The binder covers a largely helical surface of succinylglutamate desuccinylase from Methylophaga, where leucine, valine and aromatic side chains lie among charged ones. The binder is an 89-residue miniprotein.

Target sequence: MLASTCRTLDVYPQTTQINRLVDLTEIYRPEVNLVQWLREPDARFEIDIKSLLSRPALAIRQQVSSNITLMSLGNYLRLPSESLLLFDIQRLISLFADLFDLHEVGLRLEKIGATMCPRFHTDKLACRLVTAYHGVGTQWLDENNIDRCKLGAGAAGLPDSQSGIYQFENQIRTANTSDVLLLKGDSWPESPVAGIVHRSPPACPNQPRLLLTLDFAD

Starting binder: MIFISIKSFLRLMKLAKEELEEISGEKGIEELTEEEKELLAELAESLKKYIKKEEEYKKNPNNKSNQKELVKAQQKFLDNFFKFLKVIF

Predicted structure:
């Protein structure tokens, strides 16, 4: 049933930027549907990022325990156990699991070099964590810039630049490389707000992205 | 049901330990202003209610009233936590 996706909401959804780990719980505010944790790229990750990007294909998908060890995670990702990138991924798994009281986390690490036509959408889940360790981050629209009637079938097959889902290109928000996003979806229980409207950025074949995604797996 | 358990909240705060120590400045409770003491009392009371509602939820997790009361208690606790952090930060 699509009755509420095109209509004025009782509570206006808001996005928030944070720069402190303690503020990740902002995702629990009922009006918040996106948390952007601002992080600077860490130069100490570069050797492992280059190694991952050099692989002909990278699309790791694994369900992992919330308390996965560096050794086990390193085996899955083929990274040395002393890798600082590996440590950051383990830390994000732990943070995500603690934030949502999870025993298992769905882990995806992907090199993305080509993307079909990107489309703004909402996720049909409660919440997802994404971060780009290399390349352009995830894009979203602030609620006051969205015509939700143009989501899905409402776009009539047109790309986002033509569907009317937004008016101006400068309204598109883009995460910086290394920012961590929490993306609230449509299935968050008892939420007064709709999920965040977001997409992968348009593809650039010569500028691949290295994307980490964490999902609920319990 | 989506919530952060007390145990998981404490683990998350342990990971944020350096940030929490910076905020507090290792300040003793006698060094708090009256406003800070009132917010700390509100935070403690909301934590007590949150603990109680989590215990009630665990006894009958499929009960919708228990689910809603837990979410409400958690929200009150988190609101007080944010207020306290803003005042001392």
């Amino acid at each position: 049933m699509l009755a509420s996706t095109c209509r004025t909401l009782d509570v206006y959804p808001q996005t928030t930027q944070i720069n402190r780990l303690v503020d990740l719980t902002e995702i629990y505010r009922p009006e918040v549907n996106l948390v952007q944790w601002l992080r600077e790229p860490d130069a100490r990750f570069e050797i492992d990022i280059k190694s991952l990007l050099s692989r002909p294909a990278l699309a790791i998908r694994q369900q992992v325990s919330s308390n996965i060890t560096l050794m086990s995670l390193g085996n899955y990702l083929r990274l040395p156990s002393e890798s600082l990138l590996l440590f950051d991924i383990q830390r994000l798994i732990s943070l995500f699991a603690d934030l949502f009281d999870l025993h298992e986390v769905g882990l995806r690490l992907e090199k993305i070099g080509a993307t079909m036509c990107p489309r703004f959408h909402t996720d049909k889940l409660a919440c997802r964590l994404v971060t780009a360790y290399h390349g352009v981050g995830t894009q979203w629209l602030d609620e006051n810039n969205i015509d939700r009637c143009k989501l899905g079938a409402g776009a009539a097959g047109l790309p986002d630049s033509q569907s009317g889902i937004y008016q101006f290109e400068n309204q598109i928000r883009t995460a910086n490389t290394s920012d961590v996003l929490l993306l609230k979806g449509d299935s968050w229980p008892e939420s007064p707000v709709a999920g965040i409207v977001h997409r992968s950025p348009p593809a650039c074949p010569n500028q691949p992205r290295l994307l980490l995604t964490l999902d609920f797996a319990d | 049901m989506i919530f952060i358990s007390i145990k998981s909240f404490l683990r998350l705060m342990k990971l944020a330990k350096e940030e929490l120590e910076e905020i507090s400045g290792e300040k003793g409770i006698e060094e708090l202003t009256e406003e800070e003491k009132e917010l700390l009392a509100e935070l403690a009371e909301s934590l007590k209610k949150y603990i109680k509602k989590e215990e009630e939820y665990k006894k009958n997790p499929n009960n919708k009233s228990n689910q809603k009361e837990l979410v409400k208690a958690q929200q009150k606790f988190l609101d007080n936590f944010f207020k306290f952090l803003k005042v001392i930060f």

All structures here are computed, and so is every verdict on whether a swap strengthens, weakens or maintains binding. Each design is built on, and compared with, the current lead, initially the starting binder. Swaps always refer to binder residues.

## Design 1

Q: Ile23, in the binder's first helix, grazes the target's Arg20. What does Ile23Glu do?

A: Predicted affinity falls sharply, and no reliable binding pose emerges. Glutamate might be expected to pair with arginine, so the contacts leave this loss unexplained.

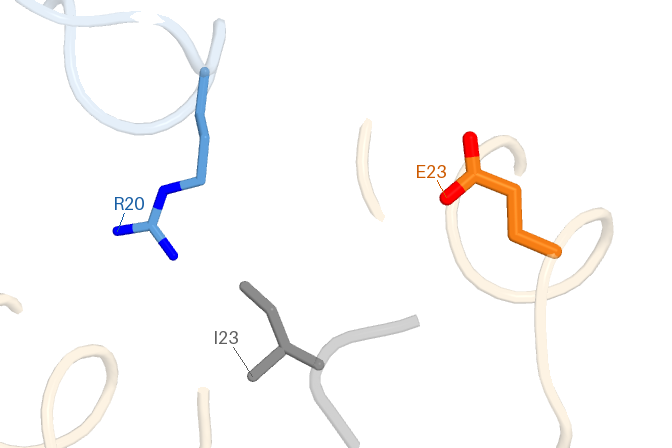
Ile23Glu overlaid on the lead's pose near Arg20, with the old side chain gray, the new one orange and the target blue. Dashes in these pictures mark polar contacts in a single prediction; the text counts only contacts that most of the models share.

## Design 2

Q: Ile23 and the terminal Phe89 touch the target's Arg20, while Leu85, in the third helix, brushes its Arg20, Val22 and Asp23. How does Ile23Met + Leu85His + Phe89Trp fare?

A: It comes out behind in the prediction, with an uncertain pose. Histidine's polarity or tryptophan's bulk may fit poorly, but no swap can be singled out.

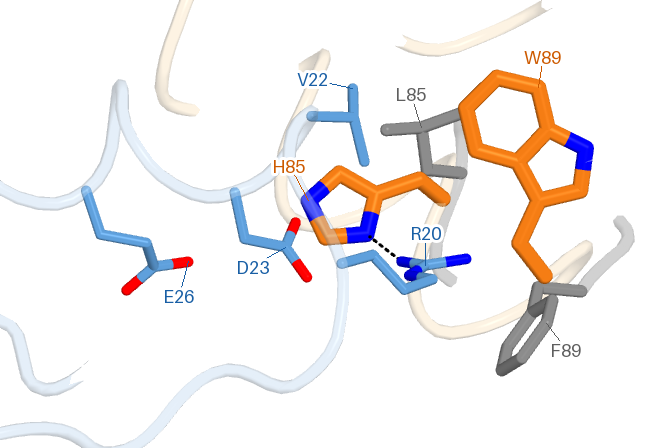
Leu85His and Phe89Trp near the target's Arg20, Val22, Asp23 and Glu26.

## Design 3

Q: Leu12, in the first helix, rests against the target's Leu21 and Leu95, and Ile23 skims its Arg20. What follows from Leu12Phe + Ile23Glu?

A: Predicted affinity drops steeply, leaving no dependable pose. Ile23Glu did the same alone, so this reveals little about Phe12.

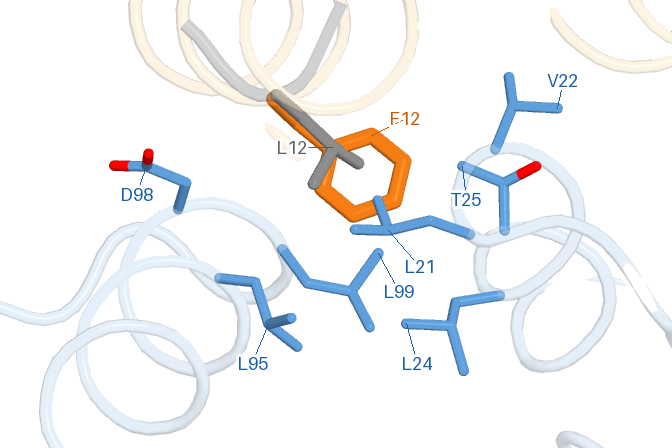
Leu12Phe among the target's Leu21, Val22, Leu24, Thr25, Leu95, Asp98 and Leu99.

## Design 4

Q: Glu19, in the first helix, contacts the target's Arg20 and hydrogen-bonds to its backbone at Leu21 and Val22. Leu78, in the third, lies against its Thr25 and Tyr28. What about Glu19Tyr + Leu78Ile?

A: The pair comes out far behind in the prediction, without a settled pose. Tyrosine probably cannot reproduce the carboxylate's backbone bonds, though isoleucine's different branching may also matter.

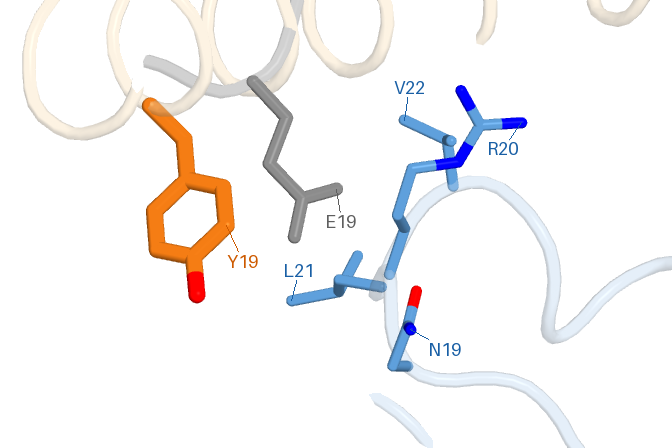
Glu19Tyr overlaid on the lead's pose beside the target's Asn19, Arg20, Leu21 and Val22.

## Design 5

Q: Ile4, in the opening loop, touches the target's Tyr28 and Leu99 and forms a backbone hydrogen bond with Tyr28. Leu20, in the first helix, meets the target's Val22. How does Ile4Met + Leu20Trp compare?

A: Predicted affinity falls a long way, and the binder's placement is unclear. Flexible methionine may fit less snugly, or tryptophan may crowd its neighbors.

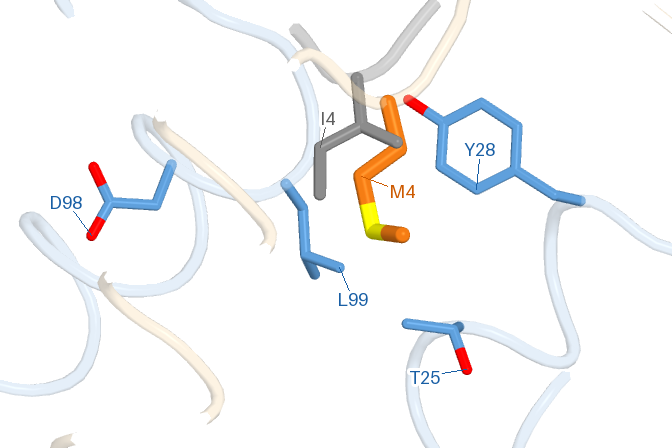
Ile4Met beside the target's Thr25, Tyr28, Asp98 and Leu99.

## Design 6

Q: Phe3, in the opening loop, forms a backbone hydrogen bond with the target's Tyr28, and Glu19 bonds to the target's backbone. What does Phe3Tyr + Glu19Val bring?

A: This design comes out behind in the prediction and lacks a trustworthy pose. Valine's side chain cannot hydrogen-bond, making Glu19Val the likelier cause, though it is not tested alone.

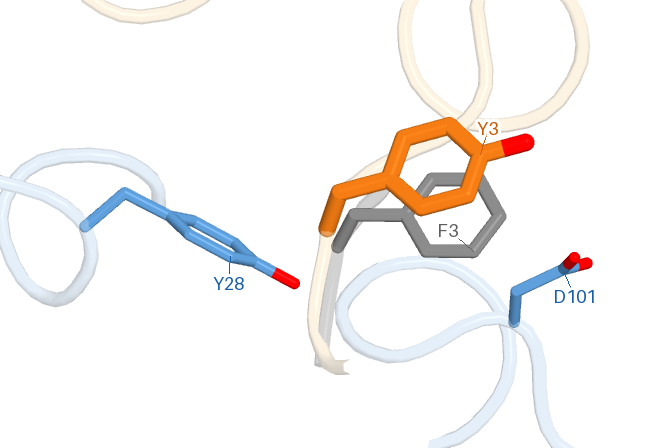
Phe3Tyr near the target's Tyr28 and Asp101.

## Design 7

Q: Met1 has no lasting target contact, and Phe81, in the third helix, just reaches the target's Val22. What happens with Met1Leu + Phe81Leu?

A: Predicted affinity rises, and this becomes the current lead. Neither leucine steadily touches the target, while Ile4 loses its bond to the target's Tyr28 and Ala16 its contact with the target's Leu21. These contacts do not explain the gain.

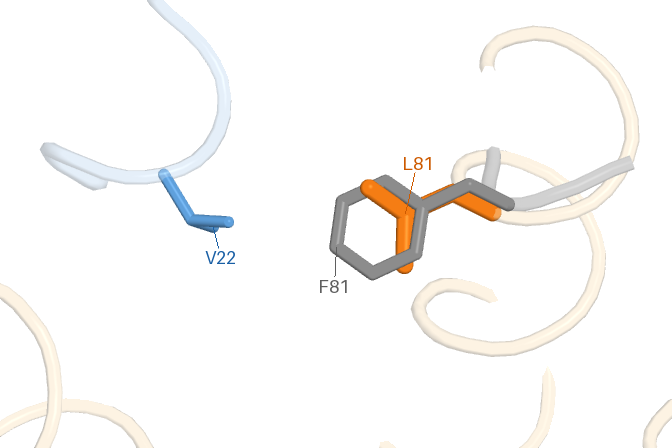
Phe81Leu near the target's Val22.

## Design 8

Q: Phe82, in the third helix, leans on the target's Glu26, and Phe89 on its Arg20. Where does Phe82Arg + Phe89Leu land?

A: It comes out ahead in the prediction, and both swaps are kept. Arg82 forms a salt bridge with Glu26 and also lies against the target's like-charged Arg29, while Leu89 maintains the Arg20 contact. The charge pair plausibly outweighs the repulsion, though Leu89 may contribute.

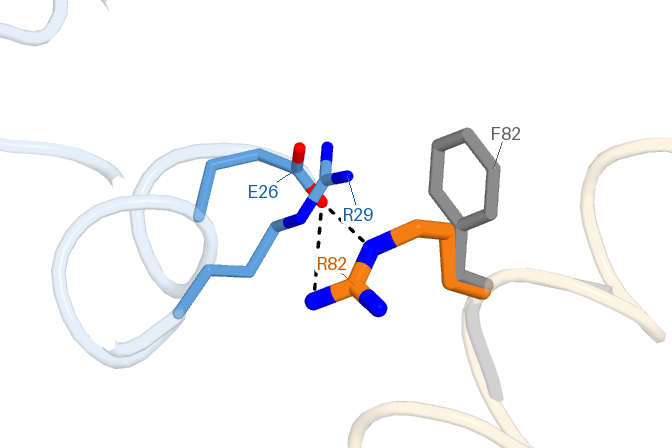
Phe82Arg beside the target's Glu26 and Arg29.

## Design 9

Q: Lys7, in the first helix, makes no consistent target contact. What is the effect of Lys7Glu?

A: Predicted affinity rises, giving a new lead. Glu7 also stays clear of the target, and Arg82 no longer rests on the target's Arg29. The contacts offer no clear cause, though a negative charge near a helix's start can stabilize it.

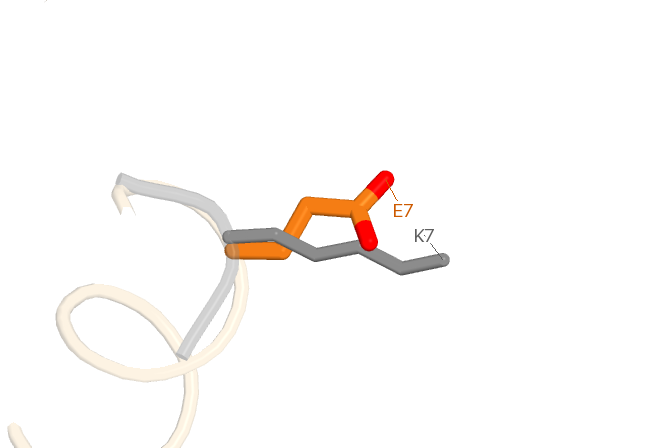
Lys7Glu, with no target residue close enough to draw.

## Design 10

Q: Ile2, in the opening loop, nestles among the target's Tyr28, Phe100, Trp188, Pro189 and Phe216. Glu19 bonds to the backbone of the target's Leu21, and Leu20 touches its Val22. How does Ile2Phe + Glu19Arg + Leu20Ile do?

A: The trio comes out far behind in the prediction, with no credible pose. Phenylalanine may overfill the pocket, and Arg19 would give up the carboxylate's bond while facing the target's positive Arg20. The effects cannot be separated.

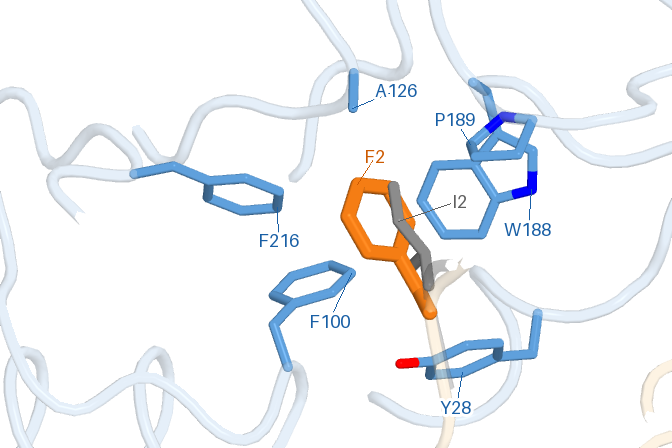
Ile2Phe among the target's Tyr28, Phe100, Ala126, Trp188, Pro189 and Phe216.

## Design 11

Q: Phe3 bonds through the backbone to the target's Tyr28, Leu12 touches its Leu21 and Leu95, and Asn62 sits in a loop without steady target contact. What comes of Phe3Tyr + Leu12Phe + Asn62Lys?

A: Predicted affinity rises, and all three swaps carry forward. Phe12 leaves Leu95 and spreads across the target's Leu21, Val22, Leu24, Thr25 and Leu99. Tyr3 loses the bond and only skims the target's Tyr28, Phe100 and Asp101, while Lys62 makes no lasting contact.

Fuller coverage of the hydrophobic patch is a likely reason, though Phe12 is not isolated. The losses in designs 3 and 6 probably came from the swaps accompanying Phe12 and Tyr3.

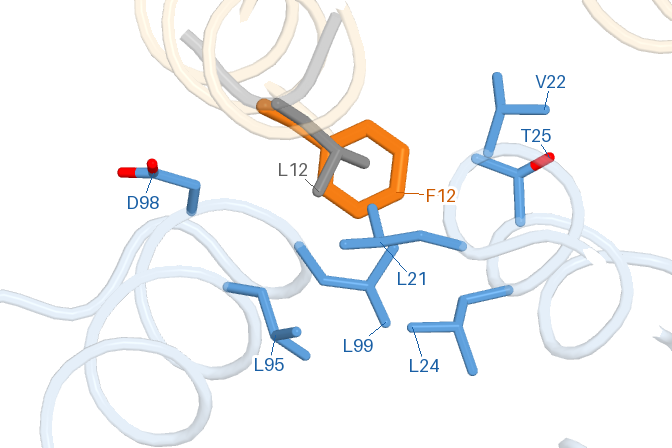
Leu12Phe among the target's Leu21, Val22, Leu24, Thr25, Leu95, Asp98 and Leu99.

## Design 12

Q: In the third helix, Gln74 brushes the target's Tyr28, while Arg82 pairs with its Glu26 and again touches its Arg29. What does Gln74Tyr + Arg82Asn do?

A: Predicted affinity plunges, and the pose becomes unreliable. Short, neutral asparagine cannot form the salt bridge, a plausible cost, but the bulkier Tyr74 could share responsibility.

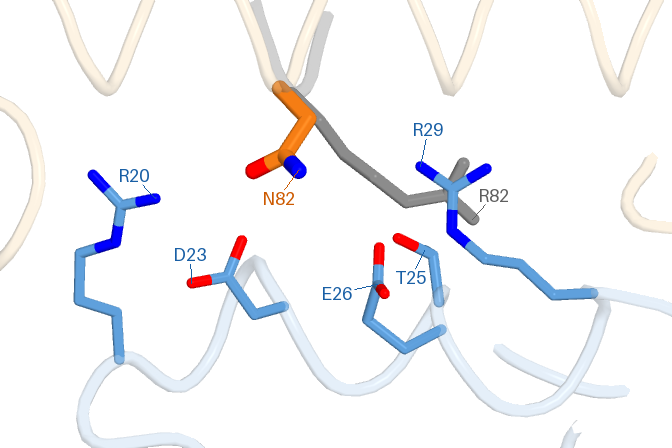
Arg82Asn near the target's Arg20, Asp23, Thr25, Glu26 and Arg29.

## Design 13

Q: Tyr3 lightly touches the target's Tyr28, Phe100 and Asp101, and Phe12 covers the patch around its Leu21 and Leu99. How does Tyr3Asn + Phe12Ile compare?

A: It comes out far behind in the prediction, with no convincing pose. Isoleucine, branched close to the backbone, may reach the patch less well than leucine or phenylalanine. Losing the ring at position 3 could also matter.

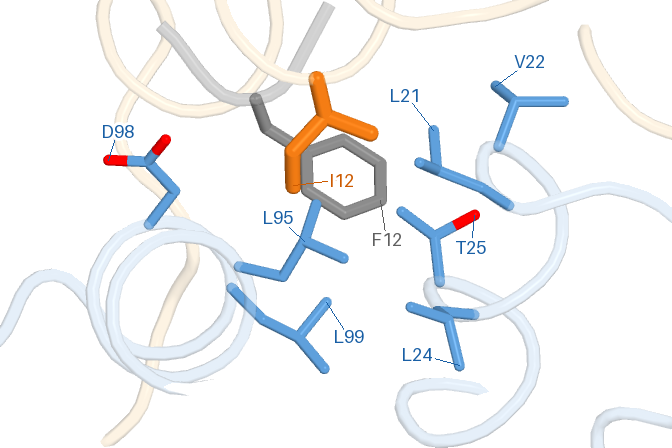
Phe12Ile among the target's Leu21, Val22, Leu24, Thr25, Leu95, Asp98 and Leu99.

## Design 14

Q: Neither Glu42, in the second helix, nor Val71, in the third, steadily touches the target. What follows from Glu42Ile + Val71Tyr?

A: Predicted affinity is about unchanged, so the lead stays. Ile42 remains out of contact, Tyr71 grazes the target's Pro30, and the binder's Gln75 gains a hydrogen bond to the backbone of the target's Tyr28. These peripheral additions apparently offer little.

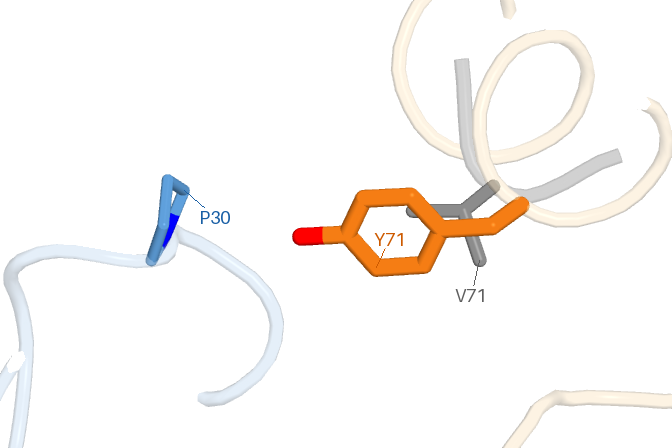
Val71Tyr near the target's Pro30.

## Design 15

Q: Leu85 now rests against the target's Val22. What happens with Leu85Ile?

A: It comes out roughly level in the prediction and is not adopted. Ile85 keeps the Val22 contact, although Leu89 slips off the target's Arg20. Either aliphatic shape seems to serve here.

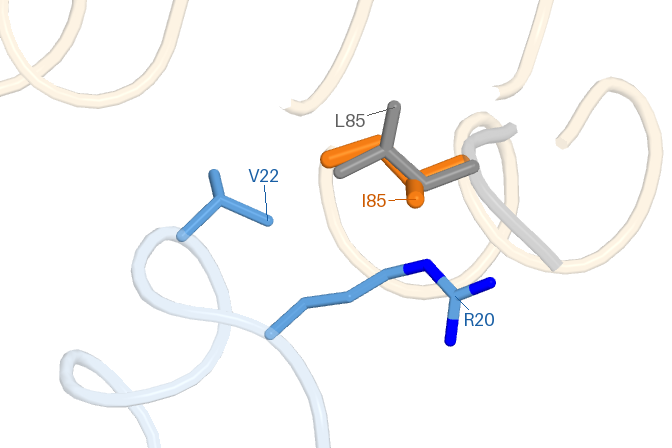
Leu85Ile beside the target's Arg20 and Val22.

## Design 16

Q: Asn60, in a loop, and Ser65, in the third helix, have no regular target contact. What does Asn60Asp + Ser65Lys bring?

A: Predicted affinity holds about steady, and the lead is retained. Neither new charge engages the target, which probably explains the tie.

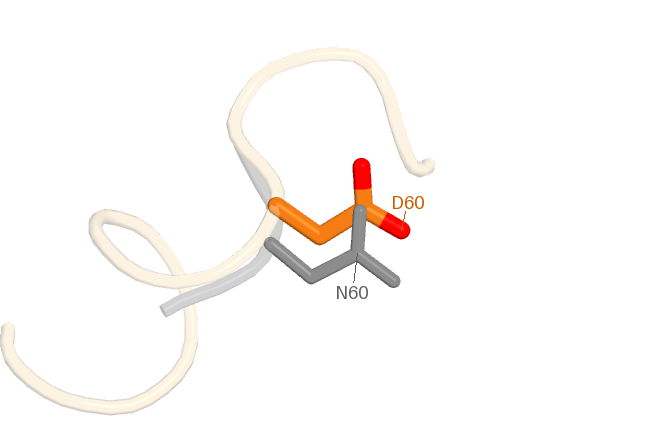
Asn60Asp, with no target residue close enough to draw.

## What this target wants

The best overall is design 11, which carries Met1Leu + Phe3Tyr + Lys7Glu + Leu12Phe + Asn62Lys + Phe81Leu + Phe82Arg + Phe89Leu. It comes out far ahead of the starting binder in the prediction, with a confidently modelled interface.

Final binder: LIYISIESFLRFMKLAKEELEEISGEKGIEELTEEEKELLAELAESLKKYIKKEEEYKKNPKNKSNQKELVKAQQKFLDNLRKFLKVIL

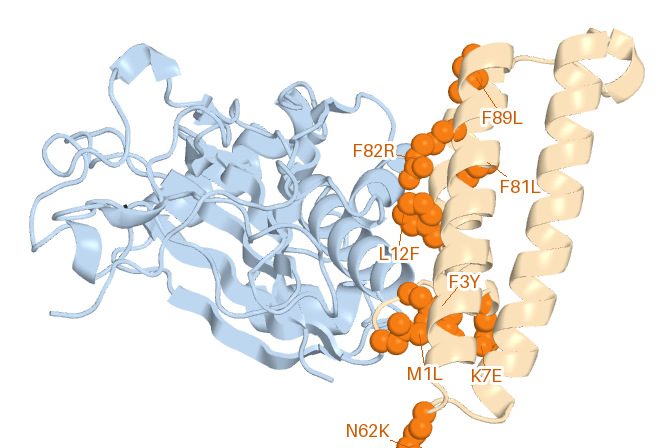
The final complex, with the target pale blue, the binder pale orange and side chains that differ from the start as orange spheres.

The predictions favor a hydrophobic center. The binder's Ile2 occupies the target's aromatic pocket, Ile4 and Leu78 meet its Tyr28, and the large ring of Phe12 covers its Leu21–Leu99 patch. Nonpolar Met13, Leu15, Ala16 and Leu85 complete the cover over the target's Val22 and Leu95.

Around that center, the predictions favor matched polar partners: the binder's Glu19 for the target's Leu21 backbone, and Arg82 for its Glu26. The binder's Ser5 and Ser8 hydrogen-bond to the target's Asp101, and Arg11 pairs with its Asp98, though these were never varied. Away from the interface, Glu7 is favored over lysine.

The clearest thing to avoid is glutamate at binder position 23. The predictions also disfavor designs that replace Glu19, enlarge Ile2, or put isoleucine at 12 or asparagine at 82, although each of those swaps came with others.